Scientist: How does an antibody grip a site that mixes a charged arginine and exposed loop backbone with tyrosines, prolines and methionine? That is the problem this Lactobacillales acylphosphatase poses for an Fv.

The target is: MKAVKIIVKGLVQGVGFRYTTKMLADELKIKGKVVNMPDGSVYIEAQSTDEASLEQFIAGVESSPSPAGRVDEMEVSEMKPKEYSRFSVIYR

The starting Fv is: VH: QVQLQESGPGLVKPSQTLSLTCSFSGFSLSDDNSGVGWIRQPSGKGLEWLAHIGYNDRKVYNPSLKSRLTISKDTSKNQVSLKITSVTAADTAVYFCAHLIEDLLSFDYWGQGTLVTVSS VL: DIQMTQSTSSLSASVGDRVTITCRASQSLIFFVNWYQQKPGKAVKLLIYYTKNLQSGVPSRFSGSGSGTDYTLTISSLQQEDFATYFCQQLYSVPFTFGQGTKLEIK

The predicted pose of the binder on its target:
Amino acid sequence: MKAVKIIVKGLVQGVGFRYTTKMLADELKIKGKVVNMPDGSVYIEAQSTDEASLEQFIAGVESSPSPAGRVDEMEVSEMKPKEYSRFSVIYR
Amino acid sequence: QVQLQESGPGLVKPSQTLSLTCSFSGFSLSDDNSGVGWIRQPSGKGLEWLAHIGYNDRKVYNPSLKSRLTISKDTSKNQVSLKITSVTAADTAVYFCAHLIEDLLSFDYWGQGTLVTVSS
Amino acid sequence: DIQMTQSTSSLSASVGDRVTITCRASQSLIFFVNWYQQKPGKAVKLLIYYTKNLQSGVPSRFSGSGSGTDYTLTISSLQQEDFATYFCQQLYSVPFTFGQGTKLEIK
């Protein structure tokens, strides 16, 4: 099981980014969450037993899963896996 | 139930600023998945999306109009405002505000619209 | 900007007919298309979101389909209340453009 934290900046709020990130995650069988942050960035936790699927997910996020969005910056760091049963959009 | 109502000046002279207000109920802009958008319809023509605003003051503008548009909100009053500067006859239209389901980029409930005429 | 073209501006039909309204995009949209209904004196209604998903409260006689550049709204059995103008909208890129509309009239 590999797990990552992802922070994306750019045009990533107000453009359907969270929902399309979940669509991509579900397609690739990624578990985790996506959250809009107060500073305008989007925070993602993603994990998979399949490293290739996780790499595809990261690449898809960097390219913006929402065509109306644009990722200007992306930071990826490793994290310890959590008990995720699905990929969820988290609302505030 | 979700309801929205536009208010505006009716008549605006060329070169002036058009100001519109959307008053709504049945949702709040403190909801992370709710927004309000503005769409206009010139007489006998199609719909044109102008801008939308959501939770945390995130805003998206039609790029062709961005230099003339300002969208703002007052969350406690359940109001959203739109200003269009330097109006011309091309800005004559019915103006609608609508509730946005932000994750789906979908306008599920619309106001009835308010006519704005730009005339000398 | 992505142009949305509804090649038919007006369509005549009778109650009970199966009606198909088409919308063509100037580039591939990957299912980012909504359909709206507008009647004089009434608020605009969302019918279909993301090409095929029926909005809550919309009758099941409405359906959407399409991919790439070609999208359709279908009414399987036209009812009296369905005479209206129908617009597609793309949500693929800013600005989120609409088609010019197809007016569905009673025959």

Colleague: Every structure and binding effect here is computed rather than measured. HC and LC mark the binder's heavy and light chains, each numbered sequentially, and residues without a prefix are the target's. Each mutant is built on the incumbent, the best design so far, and compared with it.

Scientist: What does HC R58E/V60Y/D103I do? HC R58 lies against Q13, and HC V60 grazes G14. HC D103, in CDR-H3, contacts R18 and Y19, forming a salt bridge to R18 and a hydrogen bond to Y91.

Colleague: It ranks far lower, and its placement is too uncertain to describe contacts. Isoleucine cannot make the aspartate's polar bonds, which may contribute, but no mutation can be singled out.

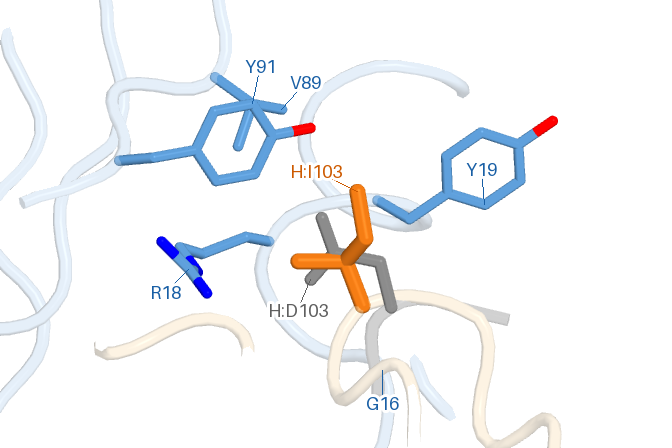
HC D103I is shown near R18, Y19 and Y91, with the old side chain gray, the new one orange and target residues blue. These views use one predicted model apiece and draw its polar contacts as dashes; some don't hold up in repeat predictions, and the text doesn't count them.

Scientist: And HC D103G alone, removing the side chain that pairs with R18?

Colleague: Predicted affinity is lower. The glycine makes a backbone-to-backbone hydrogen bond with Y19, and HC R58 bonds to the G10 backbone. These apparently cannot replace the links to R18 and Y91.

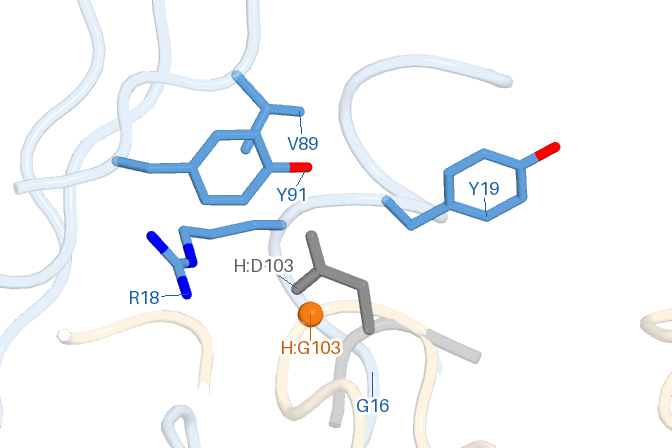
HC D103G is shown with R18, Y19 and Y91.

Scientist: In CDR-L3, LC Y92 rests on P67 and shares a backbone hydrogen bond with A68. What about LC Y92H?

Colleague: It is predicted to be tolerated, though the incumbent stays. Histidine keeps both interactions, plausibly because another flat ring can cover proline and the backbone bond needs no particular side chain.

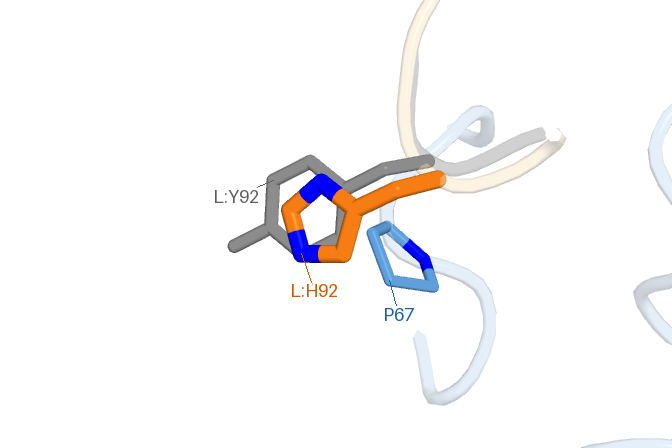
LC Y92H is shown beside P67.

Scientist: HC D32, in CDR-H1, holds R18 by a salt bridge and a backbone hydrogen bond, touches Y91 and bonds to the R92 backbone. How does HC D32P fare?

Colleague: The modelled interface deteriorates. Proline preserves the backbone bond to R18 and the Y91 contact, but loses the salt bridge and R92 bond. Those losses probably outweigh the packing gained elsewhere.

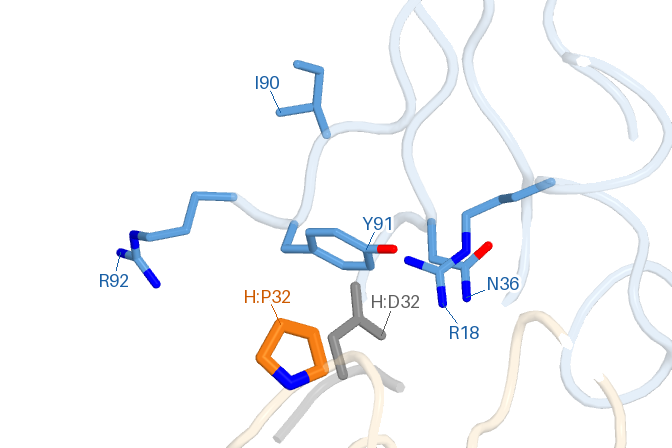
HC D32P is shown with R18, Y91 and R92.

Scientist: What happens with HC R58M, where the CDR-H2 arginine leans on Q13?

Colleague: It ranks about level and is not kept. Methionine also leans on Q13, suggesting that this contact does not depend on positive charge.

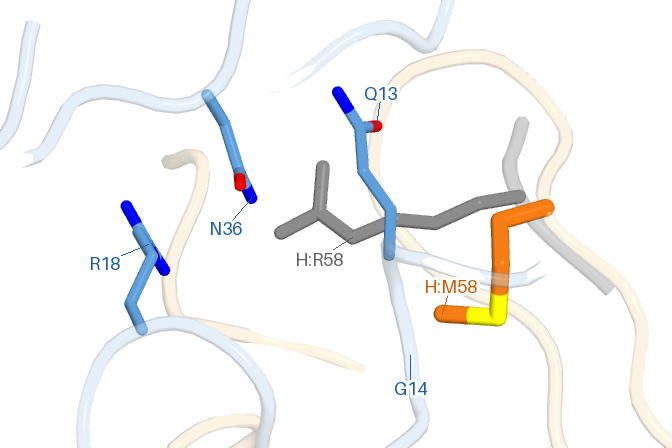
HC R58M is shown among Q13, G14, R18 and N36.

Scientist: LC F31, in CDR-L1, has no consistent target contact. What does LC F31I give?

Colleague: It comes out ahead in the prediction and becomes the incumbent. Isoleucine only brushes M23. A smaller, branched hydrophobic group may fit better there, but so light a contact explains little.

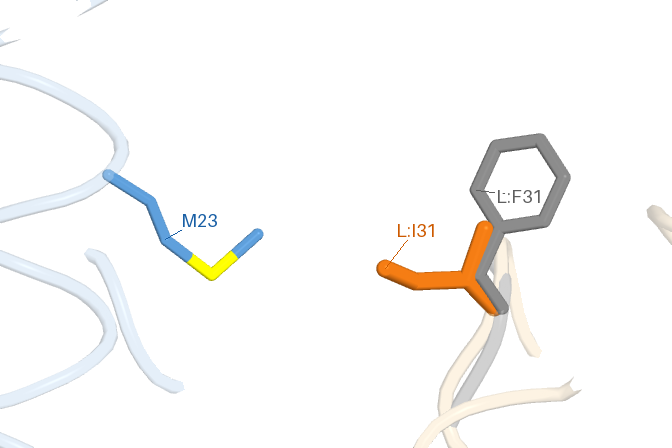
LC F31I is shown next to M23.

Scientist: Now HC N56 touches P38 and hydrogen-bonds to Q13 and the M37 and P38 backbones. HC R58 touches Q13 and bonds to the G40 backbone, while HC L105 covers V15. What about HC N56K/R58H/L105Q?

Colleague: That mutant ranks lower. Lysine retains only the P38 packing, histidine touches and bonds to Q13, and glutamine meets V15 and G16. HC E102 also loses its bond to the G14 backbone. A polar amide against valine could be costly, as could the lysine, but their effects are not separated.

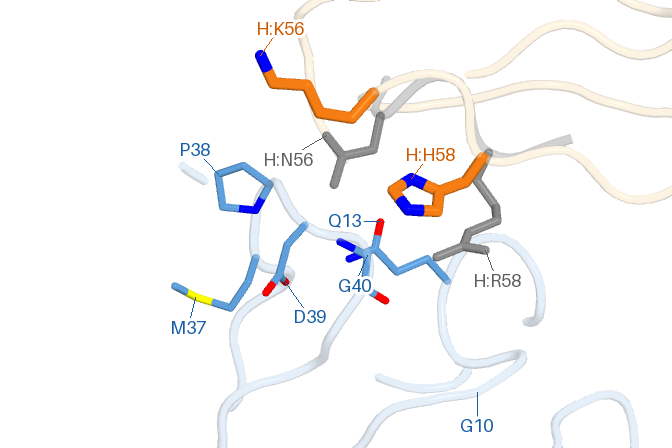
HC N56K/R58H is shown with Q13, M37, P38 and G40.

Scientist: And HC R58S, shortening the side chain that reaches Q13 and G40?

Colleague: Predicted affinity is essentially unchanged, so the incumbent stands. Serine still meets Q13, although the G40 bond goes, as does the bond from HC N56 to P38. Length seems dispensable here too.

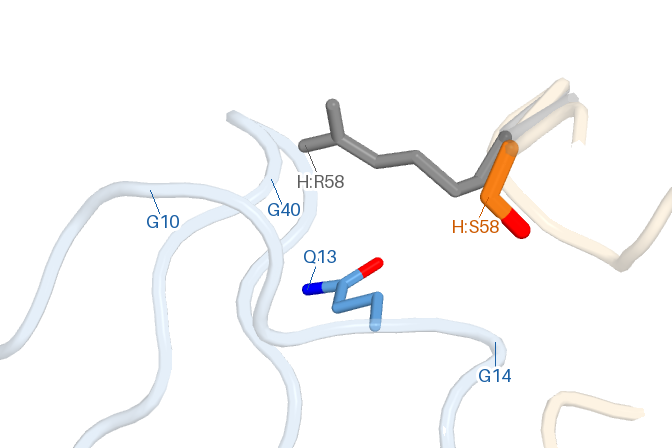
HC R58S is shown near G10, Q13, G14 and G40.

Scientist: LC V94, in CDR-L3, makes no lasting contact with the target. How does LC V94L do?

Colleague: It is predicted to be advantageous and is carried forward with LC F31I. Leucine finds no stable partner either, and HC N56 loses its P38 hydrogen bond, so the contacts do not explain the gain.

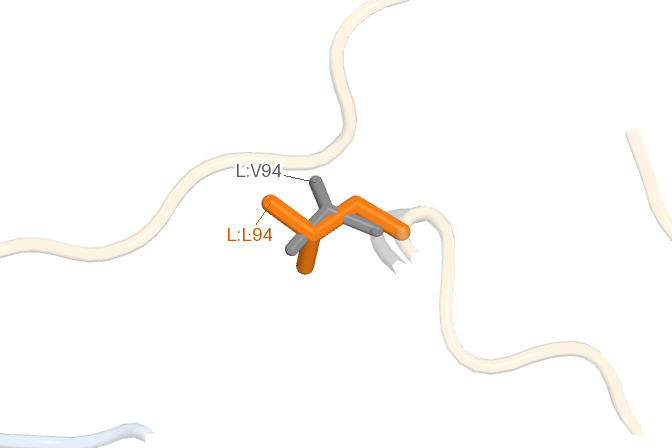
LC V94L is shown with no target residue close enough to draw.

Scientist: What of HC D103Y? The aspartate now nestles against R18, Y19 and Y91, with its salt bridge and hydrogen bond intact.

Colleague: It comes out behind in the prediction. Tyrosine contacts R18, Y19 and V89 but makes neither polar link, and LC F32 leaves P67. Together with the glycine result, this suggests that the carboxylate matters more than filling space.

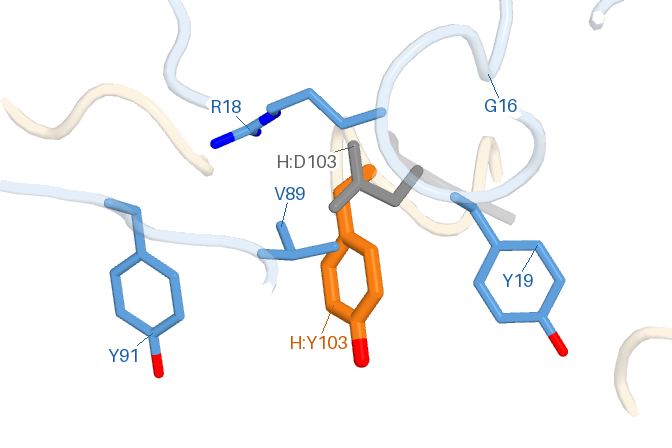
HC D103Y is shown with R18, Y19, V89 and Y91.

Scientist: HC N33 sits against Y91. What follows from HC N33G?

Colleague: The ranking hardly moves, and the asparagine stays. Glycine just skims R18 and Y91, while HC D32 loses its backbone bond to R18 and HC D103 its Y19 contact. Both salt bridges survive, which may explain the tolerance.

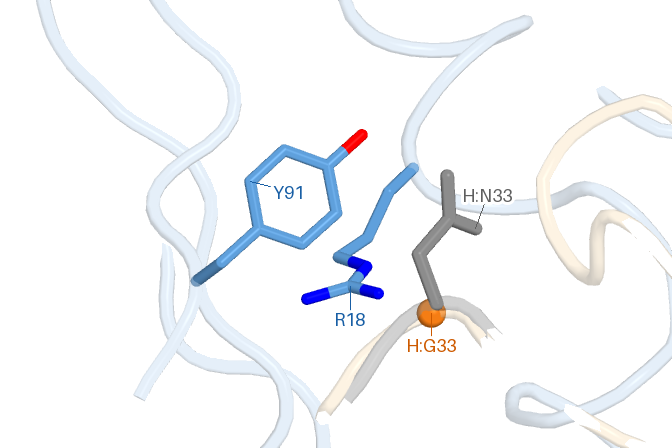
HC N33G is shown beside R18 and Y91.

Scientist: In CDR-L2, LC Y50 spans Y19 and M23. What about LC Y50V?

Colleague: It is predicted to be damaging. Valine scarcely reaches Y19 and misses M23, and contacts shift elsewhere, with LC F32 trading P67 for Y19. A short side chain probably cannot cover this helix face as the ring does.

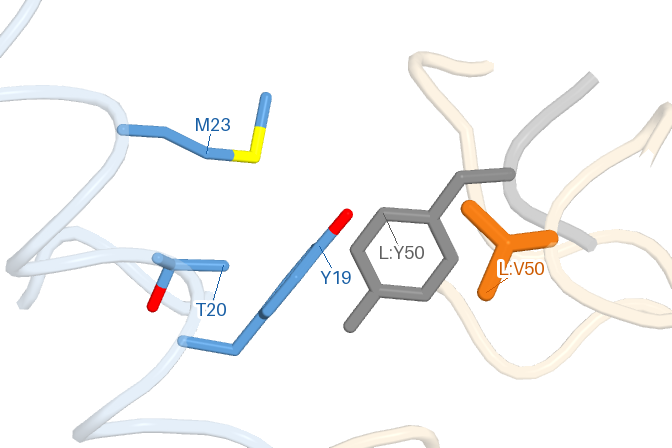
LC Y50V is shown with Y19, T20 and M23.

Scientist: Consider HC N56Q/L105V with LC I30G. HC N56 touches P38 and bonds to Q13 and the M37 backbone, HC L105 meets V15, and LC I30 has no regular contact.

Colleague: Predicted affinity is much higher, making this the incumbent. Glutamine keeps only the P38 packing, valine still meets V15, and glycine has no regular partner. HC V60 now rests on V15, and HC R58 reaches N36, though it also nears the like-charged R18. The loops may settle more snugly, but no single mutation can take the credit.

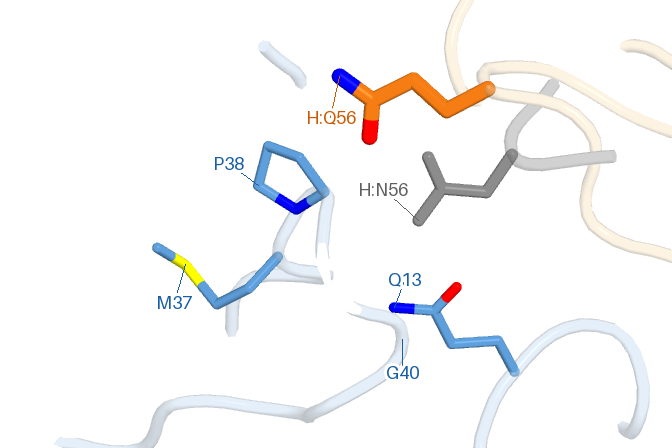
HC N56Q is shown near Q13, M37, P38 and G40.

Scientist: HC Q56 touches just P38. What does HC Q56M change?

Colleague: It comes out about even in the prediction, so glutamine remains. Methionine contacts Q13, N36, M37, P38 and R92, while HC R58 withdraws from N36 and R18. Broader contact need not bring a better ranking.

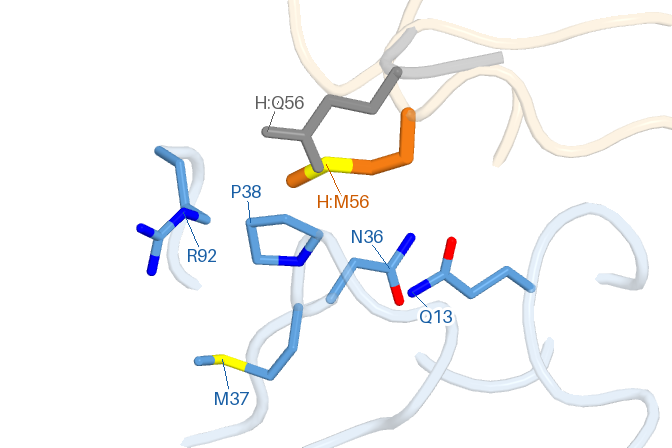
HC Q56M is shown among Q13, N36, M37, P38 and R92.

Scientist: And HC D32S with LC Y50F/L91M? HC D32 engages R18, Y91 and R92, LC Y50 covers Y19 and M23, and LC L91 grazes A68.

Colleague: The modelled interface deteriorates sharply. Serine hydrogen-bonds to R18 but loses the salt bridge and the Y91 and R92 contacts. Phenylalanine keeps only Y19, and methionine still grazes A68. Losing the charge pair and M23 echoes earlier single mutants, though the blame cannot be apportioned.

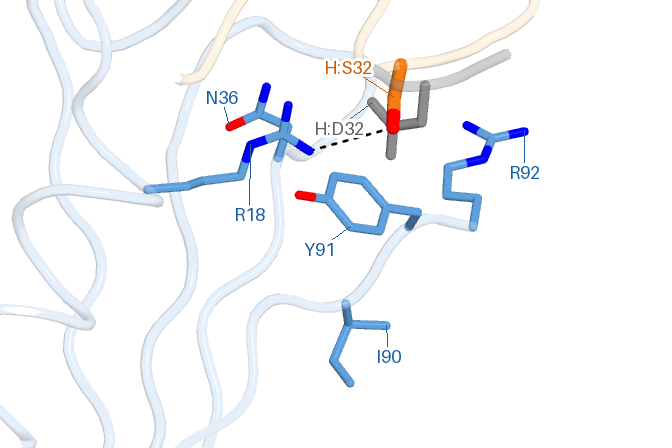
HC D32S is shown with R18, Y91 and R92.

Scientist: Which design is best overall?

Colleague: The one carrying HC N56Q/L105V and LC I30G/F31I/V94L, which ranks far higher than the start and has a confidently predicted interface.

Its sequence is: VH: QVQLQESGPGLVKPSQTLSLTCSFSGFSLSDDNSGVGWIRQPSGKGLEWLAHIGYQDRKVYNPSLKSRLTISKDTSKNQVSLKITSVTAADTAVYFCAHLIEDLVSFDYWGQGTLVTVSS VL: DIQMTQSTSSLSASVGDRVTITCRASQSLGIFVNWYQQKPGKAVKLLIYYTKNLQSGVPSRFSGSGSGTDYTLTISSLQQEDFATYFCQQLYSLPFTFGQGTKLEIK

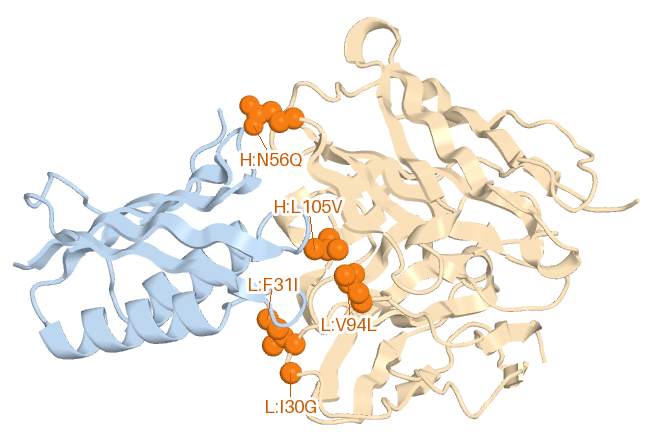
The whole final complex is shown with the target pale blue, the binder pale orange and side chains that differ from the start as orange spheres.

Scientist: So what does this target want from a binder?

Colleague: The predictions favor aspartates at HC 32 and HC 103, both pairing with R18, and tyrosine at LC 50 across Y19 and M23. Around these, HC V105 supplies a nonpolar partner for V15, LC F32 covers T20 and P67, and either tyrosine or histidine serves at LC 92. HC H52 and HC E102 bond to the G14 backbone, though neither is varied.

They also favor isoleucine at LC 31 and leucine at LC 94, despite little or no direct contact, and HC N56Q/L105V with LC I30G as a set. HC 58 accepts methionine or serine, HC 33 glycine, and HC 56 methionine in place of glutamine. They argue against giving up either carboxylate beside R18, even for added packing, or replacing the LC 50 ring with a short side chain.